Q: What surface of the target does the binder cover? The target is a methylglyoxal synthase-like protein from Bacillariaceae, possibly a single domain: MRCLALVSHNEMKATMKDFVIKYKNVLSKFRLTGTASTMKMLGQVFEGDDSVIFGPACSSGPLGGDAELVAMMSTGKLGGILFFQDPMTSHPHQCDIDCLVRQALVHNTIMASTPTTAMAIMEVFKMALVEEGRPEIIPSFFFTLQSPTVAAYKNNQNQAIESHRT

The starting design is an 87-residue helical minibinder: DAELLAEAADAVRKSRKVVRKGEGTVVDHIIRLEILSGYLAEVEAVGDPALEGERRRIIGELEEVIAEVERELRRAERRAAAAHHHH

Here is the predicted structure of the unmutated complex.
Amino acid sequence: MRCLALVSHNEMKATMKDFVIKYKNVLSKFRLTGTASTMKMLGQVFEGDDSVIFGPACSSGPLGGDAELVAMMSTGKLGGILFFQDPMTSHPHQCDIDCLVRQALVHNTIMASTPTTAMAIMEVFKMALVEEGRPEIIPSFFFTLQSPTVAAYKNNQNQAIESHRT
Amino acid sequence: DAELLAEAADAVRKSRKVVRKGEGTVVDHIIRLEILSGYLAEVEAVGDPALEGERRRIIGELEEVIAEVERELRRAERRAAAAHHHH
Repeated sequence: MRCLALVSHNEMKATMKDFVIKYKNVLSKFRLTGTASTMKMLGQVFEGDDSVIFGPACSSGPLGGDAELVAMMSTGKLGGILFFQDPMTSHPHQCDIDCLVRQALVHNTIMASTPTTAMAIMEVFKMALVEEGRPEIIPSFFFTLQSPTVAAYKNNQNQAIESHRT
Repeated sequence: DAELLAEAADAVRKSRKVVRKGEGTVVDHIIRLEILSGYLAEVEAVGDPALEGERRRIIGELEEVIAEVERELRRAERRAAAAHHHH
């Protein structure tokens, strides 16, 4: 199963924590990854919950975290991103953010950059988890469910990127 | 690579606890199988000779717990079918 990444700029960390607490029962179903500080917060929120399997931590944005997220998408390790961005601060890595958005389109990856969009996505996930036998509602997290564009690209270039040898 | 094997062992341990409870939806078990199958593929790809003994042990444990979760998945599918009047 591909990871769900939770990432926030510093000014959005309190908002991210409130979001995680609100959707704790939905988020617990996913393999969660994020920046080191986000992973620490997740460990506190999910303390004692053996059903949660965390992924590796990503670097912060200034230390190349956006590039790490792009690499995770390109290697099939990322099914979605909730990246709470601070619109009031100039970010020197804007080209990396633009690349991340493009890669999300290429890989049909669920992406939200606002808390409102993330909440809407969580409500869809909540419905899928209550309606048993509906994994097709969240296709970006399953290895066998990819966009036709990504599948065609991988068949032409190299299916082994994720699991095969050339 | 040692970190991967430790992560996989942790995933096995947590998954055994989940299986012992005998609970979960169809989606819960599909998700768990996707995670465990991902670990199995990654652990099978480990090439470090110093880790070969641990690698083989973790592969065996992953295969066992995957089979257990597959049984839990089939139980969950029967529960869902009974609830929905479908065959």

A: It covers a nonpolar patch around the target's Leu129 and Phe142, its basic Lys29 and Arg31, and its loop from Asp50 to Ile53. All structures and binding changes here are computed, not measured.

Q: With the starting design as the current lead, what's the binding verdict on Ala11Gly + Tyr39Val?

A: Unfavorable: predicted binding is far weaker. In the lead, Ala11 on helix 1 rests against target Ile53, while Tyr39 on helix 2 lies against target Arg31 and hydrogen-bonds to it. The variant has no reliable placement. Glycine may loosen the helix, and valine lacks tyrosine's reach and hydroxyl.

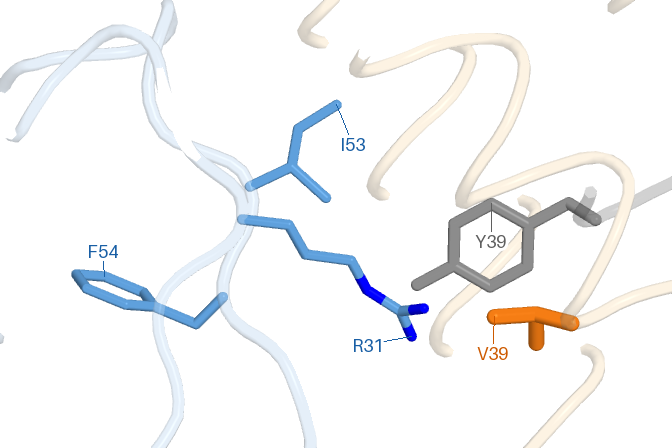
Tyr39Val on the lead's pose, with the old side chain gray, the new one orange, and target Arg31, Ile53 and Phe54 blue. Here and below, any dashes link polar atoms that lie close in one sampled model; the text counts only contacts that most of the models share.

Q: Would Val18Ala + Asp28Tyr + Ile31Met hurt the binder's grip?

A: Yes, modelled binding weakens greatly, leaving the new contacts uncertain. The lead's Val18 meets target Ser51, its Asp28 forms a salt bridge with target Lys29, and its Ile31 nestles among target Met1, Lys29, Leu129 and Phe142. Losing the charge pair could matter, as could trading a branched side chain for flexible methionine.

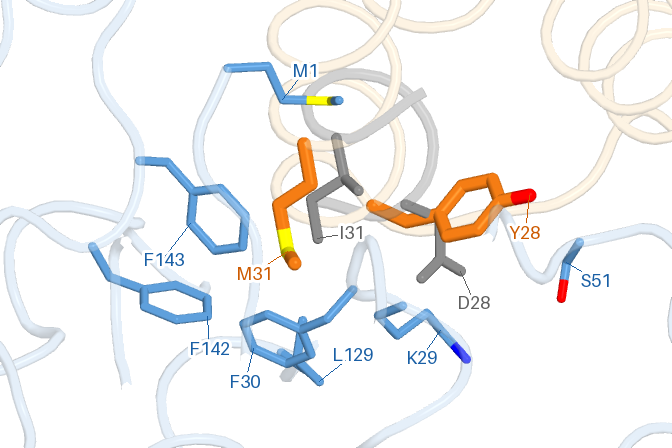
Ile31Met and Asp28Tyr with target Met1, Lys29, Leu129 and Phe142.

Q: Does Asp28Ala + Ile31Gln + Glu34Val lose or gain affinity relative to the current lead?

A: It loses much of its predicted affinity and finds no convincing pose. The binder's Glu34 normally contacts target Met1 and Phe142 and hydrogen-bonds to the backbone of target Phe143. Valine's side chain cannot hydrogen-bond, alanine cannot pair with target Lys29, and glutamine brings a polar amide to a largely nonpolar site. Any of these could contribute.

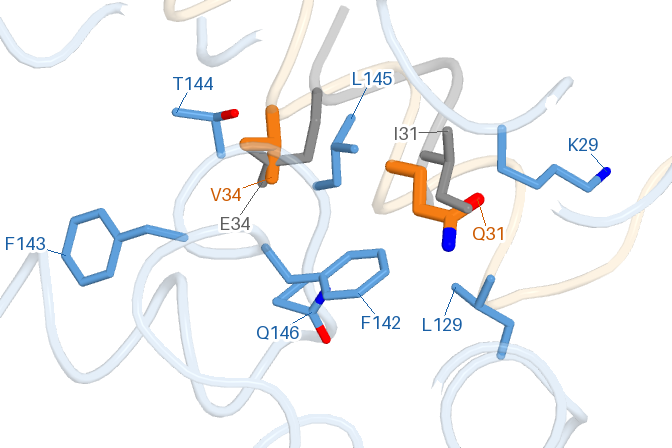
Glu34Val and Ile31Gln with target Lys29, Leu129, Phe142 and Phe143.

Q: Explain whether Val18Leu + Asp28Gln + Glu42Trp gains or loses affinity.

A: It is predicted to lose heavily, with no dependable bound arrangement. Glutamine stays polar but lacks the charge that complements target Lys29. Leucine adds bulk beside target Ser51, and tryptophan replaces an acid that grazes target Lys77, so crowding is also possible.

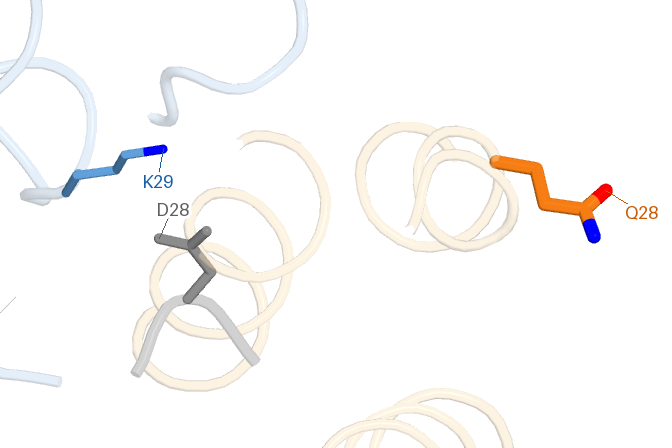
Asp28Gln on the lead's pose, beside target Lys29.

Q: Is binding better after Val26Ala + Glu42Val + Ala80Val, or not?

A: No, it is computed to be far worse, and the pose is unresolved. Neither Val26 on the binder's helix 2 nor Ala80 on its helix 3 consistently touches the target, and its Glu42 only brushes target Lys77. The contacts don't explain so large a loss.

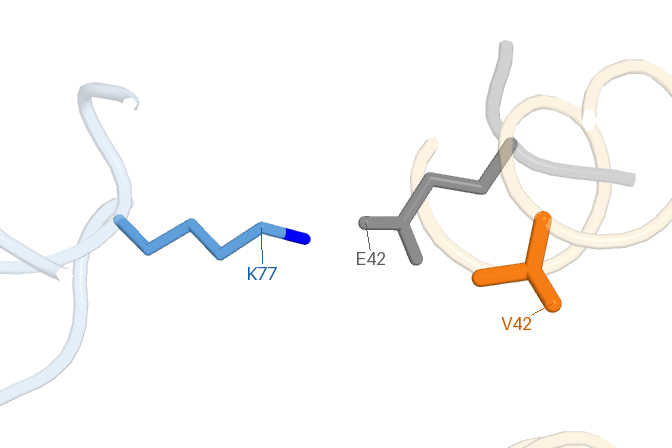
Glu42Val on the lead's pose, beside target Lys77.

Q: What's the verdict on Thr25Ala + Tyr39Leu + Ala45Val?

A: Unfavorable: expected binding falls steeply, and the variant cannot be placed with confidence. The binder's loop residue Thr25 skims target Leu129, and its Ala45 makes no lasting contact. Leucine at 39 is the more obvious suspect, since it cannot hydrogen-bond to target Arg31, but its effect isn't isolated.

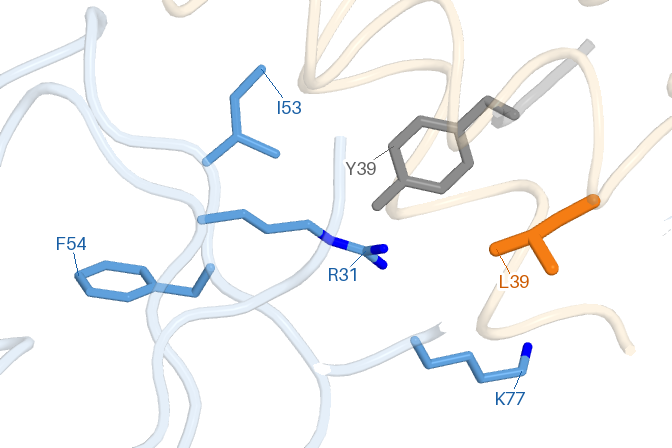
Tyr39Leu on the lead's pose, with target Arg31, Ile53, Phe54 and Lys77.

Q: Would Arg32Glu + Glu34Gly weaken the grip?

A: Yes, severely in the prediction, with no clear interface remaining. The lead's Arg32 hydrogen-bonds to the backbone of target Ser51. Glutamate cannot donate that bond and may be repelled by the target's acidic loop. Glycine removes the side chain beside target Met1 and Phe142 and may destabilize helix 2.

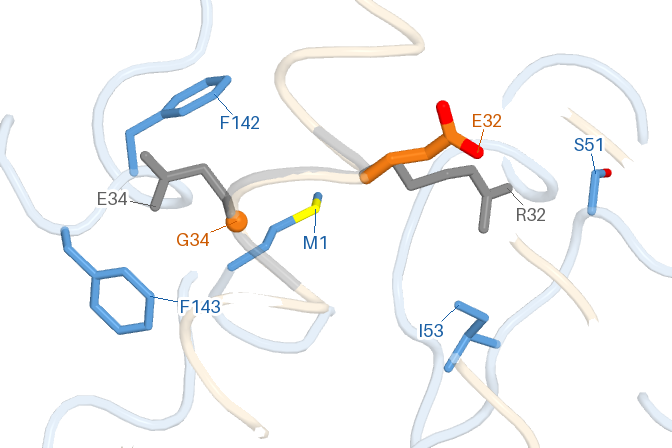
Glu34Gly and Arg32Glu on the lead's pose, with target Met1, Ser51, Phe142 and Phe143.

Q: Tell me whether Lys14Pro + Lys17Arg + Val27Asn loses or gains affinity.

A: It loses a great deal of modelled affinity, and its position is uncertain. Both binder lysines lie against target Asp50, with Lys17 forming a salt bridge and Lys14 also bonding to the backbone of target Val52. Arginine keeps the charge, but proline probably disrupts helix 1, and asparagine seems a poor substitute for valine against target Leu129.

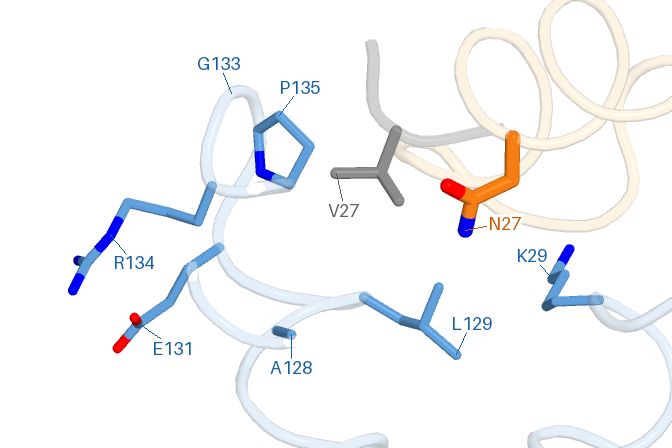
Val27Asn on the lead's pose, with target Ala128, Leu129, Arg134 and Pro135.

Q: Explain which way affinity moves with Thr25Ser + Tyr39Phe + Ala76Asn.

A: Predicted affinity drops sharply, and no trustworthy pose emerges. Phenylalanine keeps the ring but lacks the hydroxyl, suggesting that the hydrogen bond to target Arg31 matters. That remains an inference, because the binder's Thr25 also loses a methyl group and its Ala76, outside the interface, changes too.

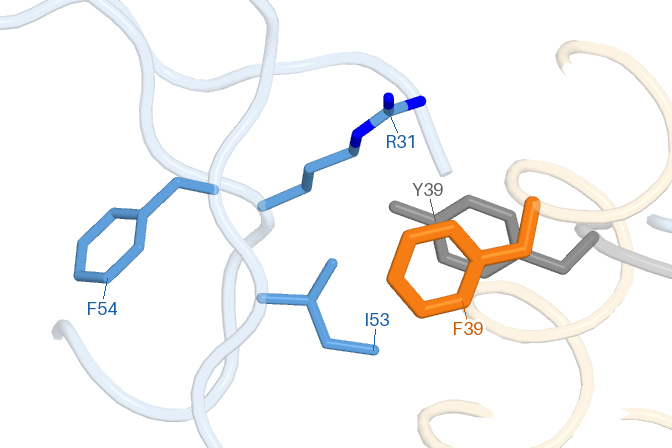
Tyr39Phe with target Arg31, Ile53 and Phe54.

Q: Is binding better after Asp10Glu + Ile30Arg + Arg32Tyr?

A: No, it is modelled as much worse, without a settled placement. The lead's Asp10 has no regular target partner, but its Ile30 leans on target Phe142, where a long, charged arginine may fit poorly. Tyrosine at 32 may also fail to reproduce the bond to target Ser51.

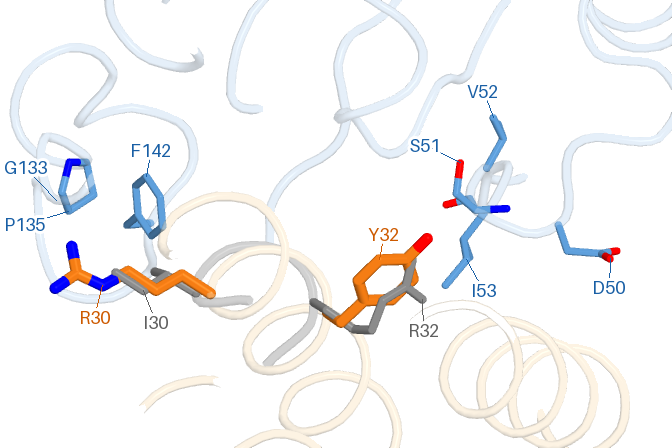
Arg32Tyr and Ile30Arg on the lead's pose, with target Asp50, Ser51, Pro135 and Phe142.

Q: What's the binding verdict on Lys21Arg + Ile30Leu + Ile31Leu?

A: Favorable: predicted binding is stronger, and this variant becomes the current lead. The pose shifts. Binder position 30 moves from target Phe142 to target Val150 and Tyr153. Position 31 keeps the target's Lys29 and Phe142, while exchanging its Met1 and Leu129 for its Phe30. The new Arg21 just reaches target Ser51, and the binder's Thr25 gains contact with target Val130 and Glu131.

Leucine preserves nonpolar bulk but branches farther from the backbone, which may let helix 2 sit better. No single replacement can take the credit.

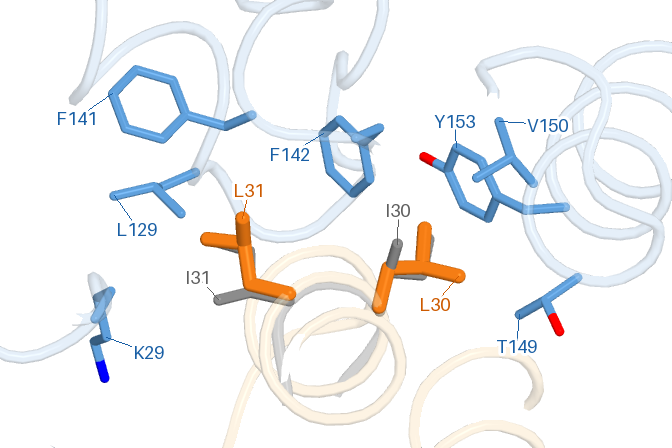
Ile31Leu and Ile30Leu, with the old binder laid onto the new pose, near target Lys29, Phe142, Val150 and Tyr153.

Q: Would Asp28Glu + Leu31Asn + Ala76Gln hurt this lead's grip?

A: Yes, computed binding is far weaker, with no reliable pose. Asparagine probably cannot replace leucine's nonpolar contact with target Phe30 and Phe142. Glutamate keeps the negative charge facing target Lys29 but changes its reach, while the binder's Ala76 only grazes target Glu131 in the lead.

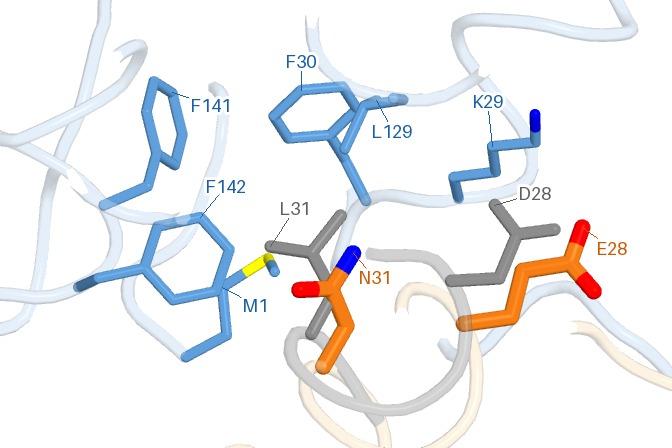
Leu31Asn and Asp28Glu with target Lys29, Phe30, Phe141 and Phe142.

Q: Does Glu7Ser + Arg32Gly + Ala76Arg lose or gain affinity against the current lead?

A: It loses substantially in the prediction, and its contacts cannot be assigned. Serine gives up the salt bridge with target Arg31, and glycine gives up the hydrogen bond to target Ser51. Any attraction between the new Arg76 and target Glu131 apparently fails to compensate.

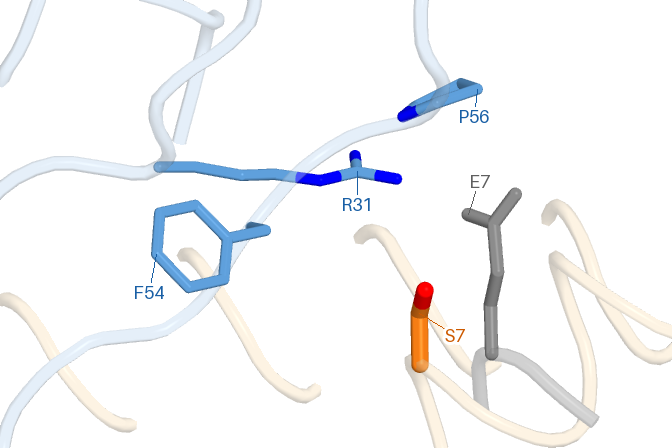
Glu7Ser with target Arg31, Phe54 and Pro56.

Q: Explain whether Asp10Glu + Val19Ala + His29Asn gains or loses affinity.

A: It gains predicted affinity, and all three replacements carry forward. None of these positions holds a steady target contact before or after, so local contacts don't explain the gain. Elsewhere, the binder's Glu77 acquires a hydrogen bond to target Tyr153. Glutamate and alanine favor helices more than aspartate and valine do, so a steadier helix 1 is one possibility.

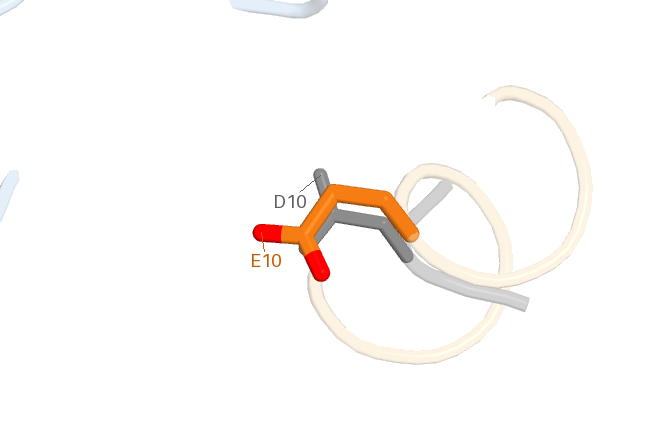
Asp10Glu, with no target residue near enough to be drawn.

Q: Is binding better after Ala41Lys + Gly47Ser, or not?

A: Better, yes, as modelled, making this the current lead. Binder position 41 loses its faint touch on target Gln146, and loop position 47 has no consistent contact either way, so the benefit looks indirect.

The binder's Val27 gains target Phe142, its Leu31 gains target Phe141, and its Glu34 forms a salt bridge with target Arg2. Meanwhile, its Leu30 and Glu77 release target Tyr153, and its Tyr39 leaves target Ile53. Closer engagement of the phenylalanines may help outweigh those losses.

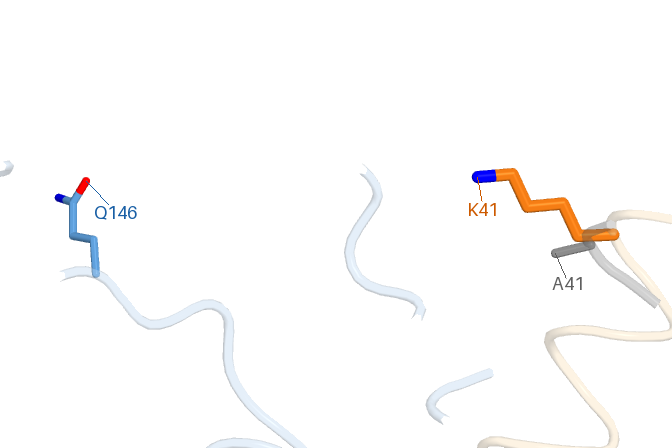
Ala41Lys beside target Gln146.

Q: What's the verdict on Lys17Tyr + Leu31Trp + Arg32Thr?

A: Unfavorable: expected binding is much weaker, with no well-defined pose. The lead's Leu31 fits among target Lys29, Phe30, Phe141 and Phe142, where tryptophan may be too large. Tyrosine also forfeits the salt bridge to target Asp50, and threonine is probably too short to reach target Ser51.

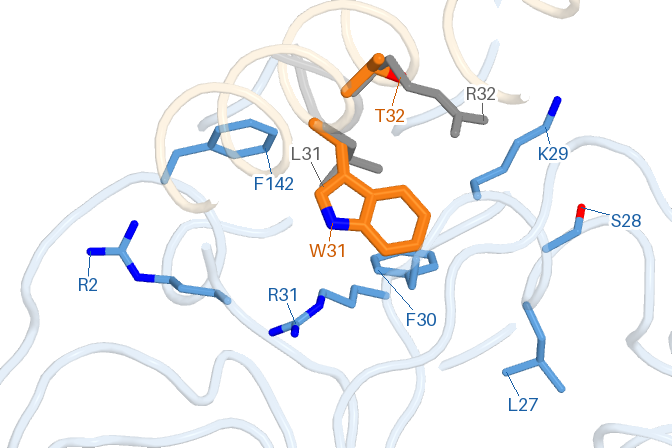
Leu31Trp and Arg32Thr on the lead's pose, with target Lys29, Phe30, Arg31 and Phe142.

Q: Would Val27Ala + Ile35Glu hurt the grip?

A: Yes, predicted binding suffers greatly, and the placement becomes uncertain. The lead's Val27 sits among target Ala128, Leu129, Arg134, Pro135 and Phe142, a space alanine probably underfills. Its Ile35 rests against target Arg31 and Ile53. Glutamate might pair with that arginine, but would put a charge against the nonpolar isoleucine.

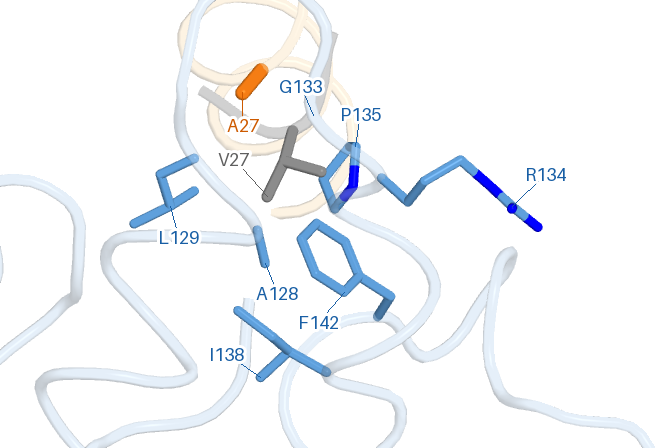
Val27Ala with target Ala128, Leu129, Arg134, Pro135 and Phe142.

Q: Which design comes out best overall?

A: The one carrying Asp10Glu + Val19Ala + Lys21Arg + His29Asn + Ile30Leu + Ile31Leu + Ala41Lys + Gly47Ser. Its interface is confidently modelled, and it is predicted to bind far better than the start.

Its sequence is: DAELLAEAAEAVRKSRKVARRGEGTVVDNLLRLEILSGYLKEVEAVSDPALEGERRRIIGELEEVIAEVERELRRAERRAAAAHHHH

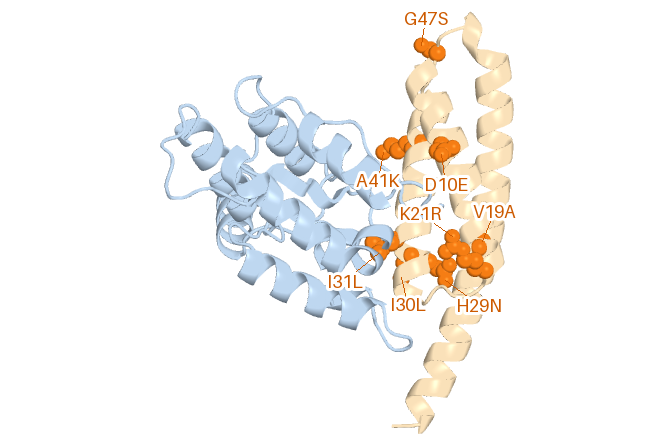
The final complex, with the target pale blue, the binder pale orange, and side chains that differ from the start as orange spheres.

Q: What does this target want from a binder?

A: The predictions favor branched, nonpolar side chains along helix 2. The binder's Val27, Leu30 and Leu31 gather around target Phe142, and its Ile35 covers target Ile53.

Around that core, they favor complementary charges. The binder's Asp28, Glu34 and Glu42 pair with target Lys29, Arg2 and Lys77 respectively, its Arg13 and Lys17 with target Asp50, and its Arg79 with target Glu131. Hydrogen bonds run from its Lys14, Thr25 and Arg32 to the target backbone, and from its Tyr39 to target Arg31.

They disfavor variants that shrink the nonpolar core, make it polar, put methionine or tryptophan at 31, replace the binder's Asp28, Arg32 or Tyr39, or introduce glycine or proline into the contacting helices. Because the replacements come in groups, each of these preferences is an inference about its position.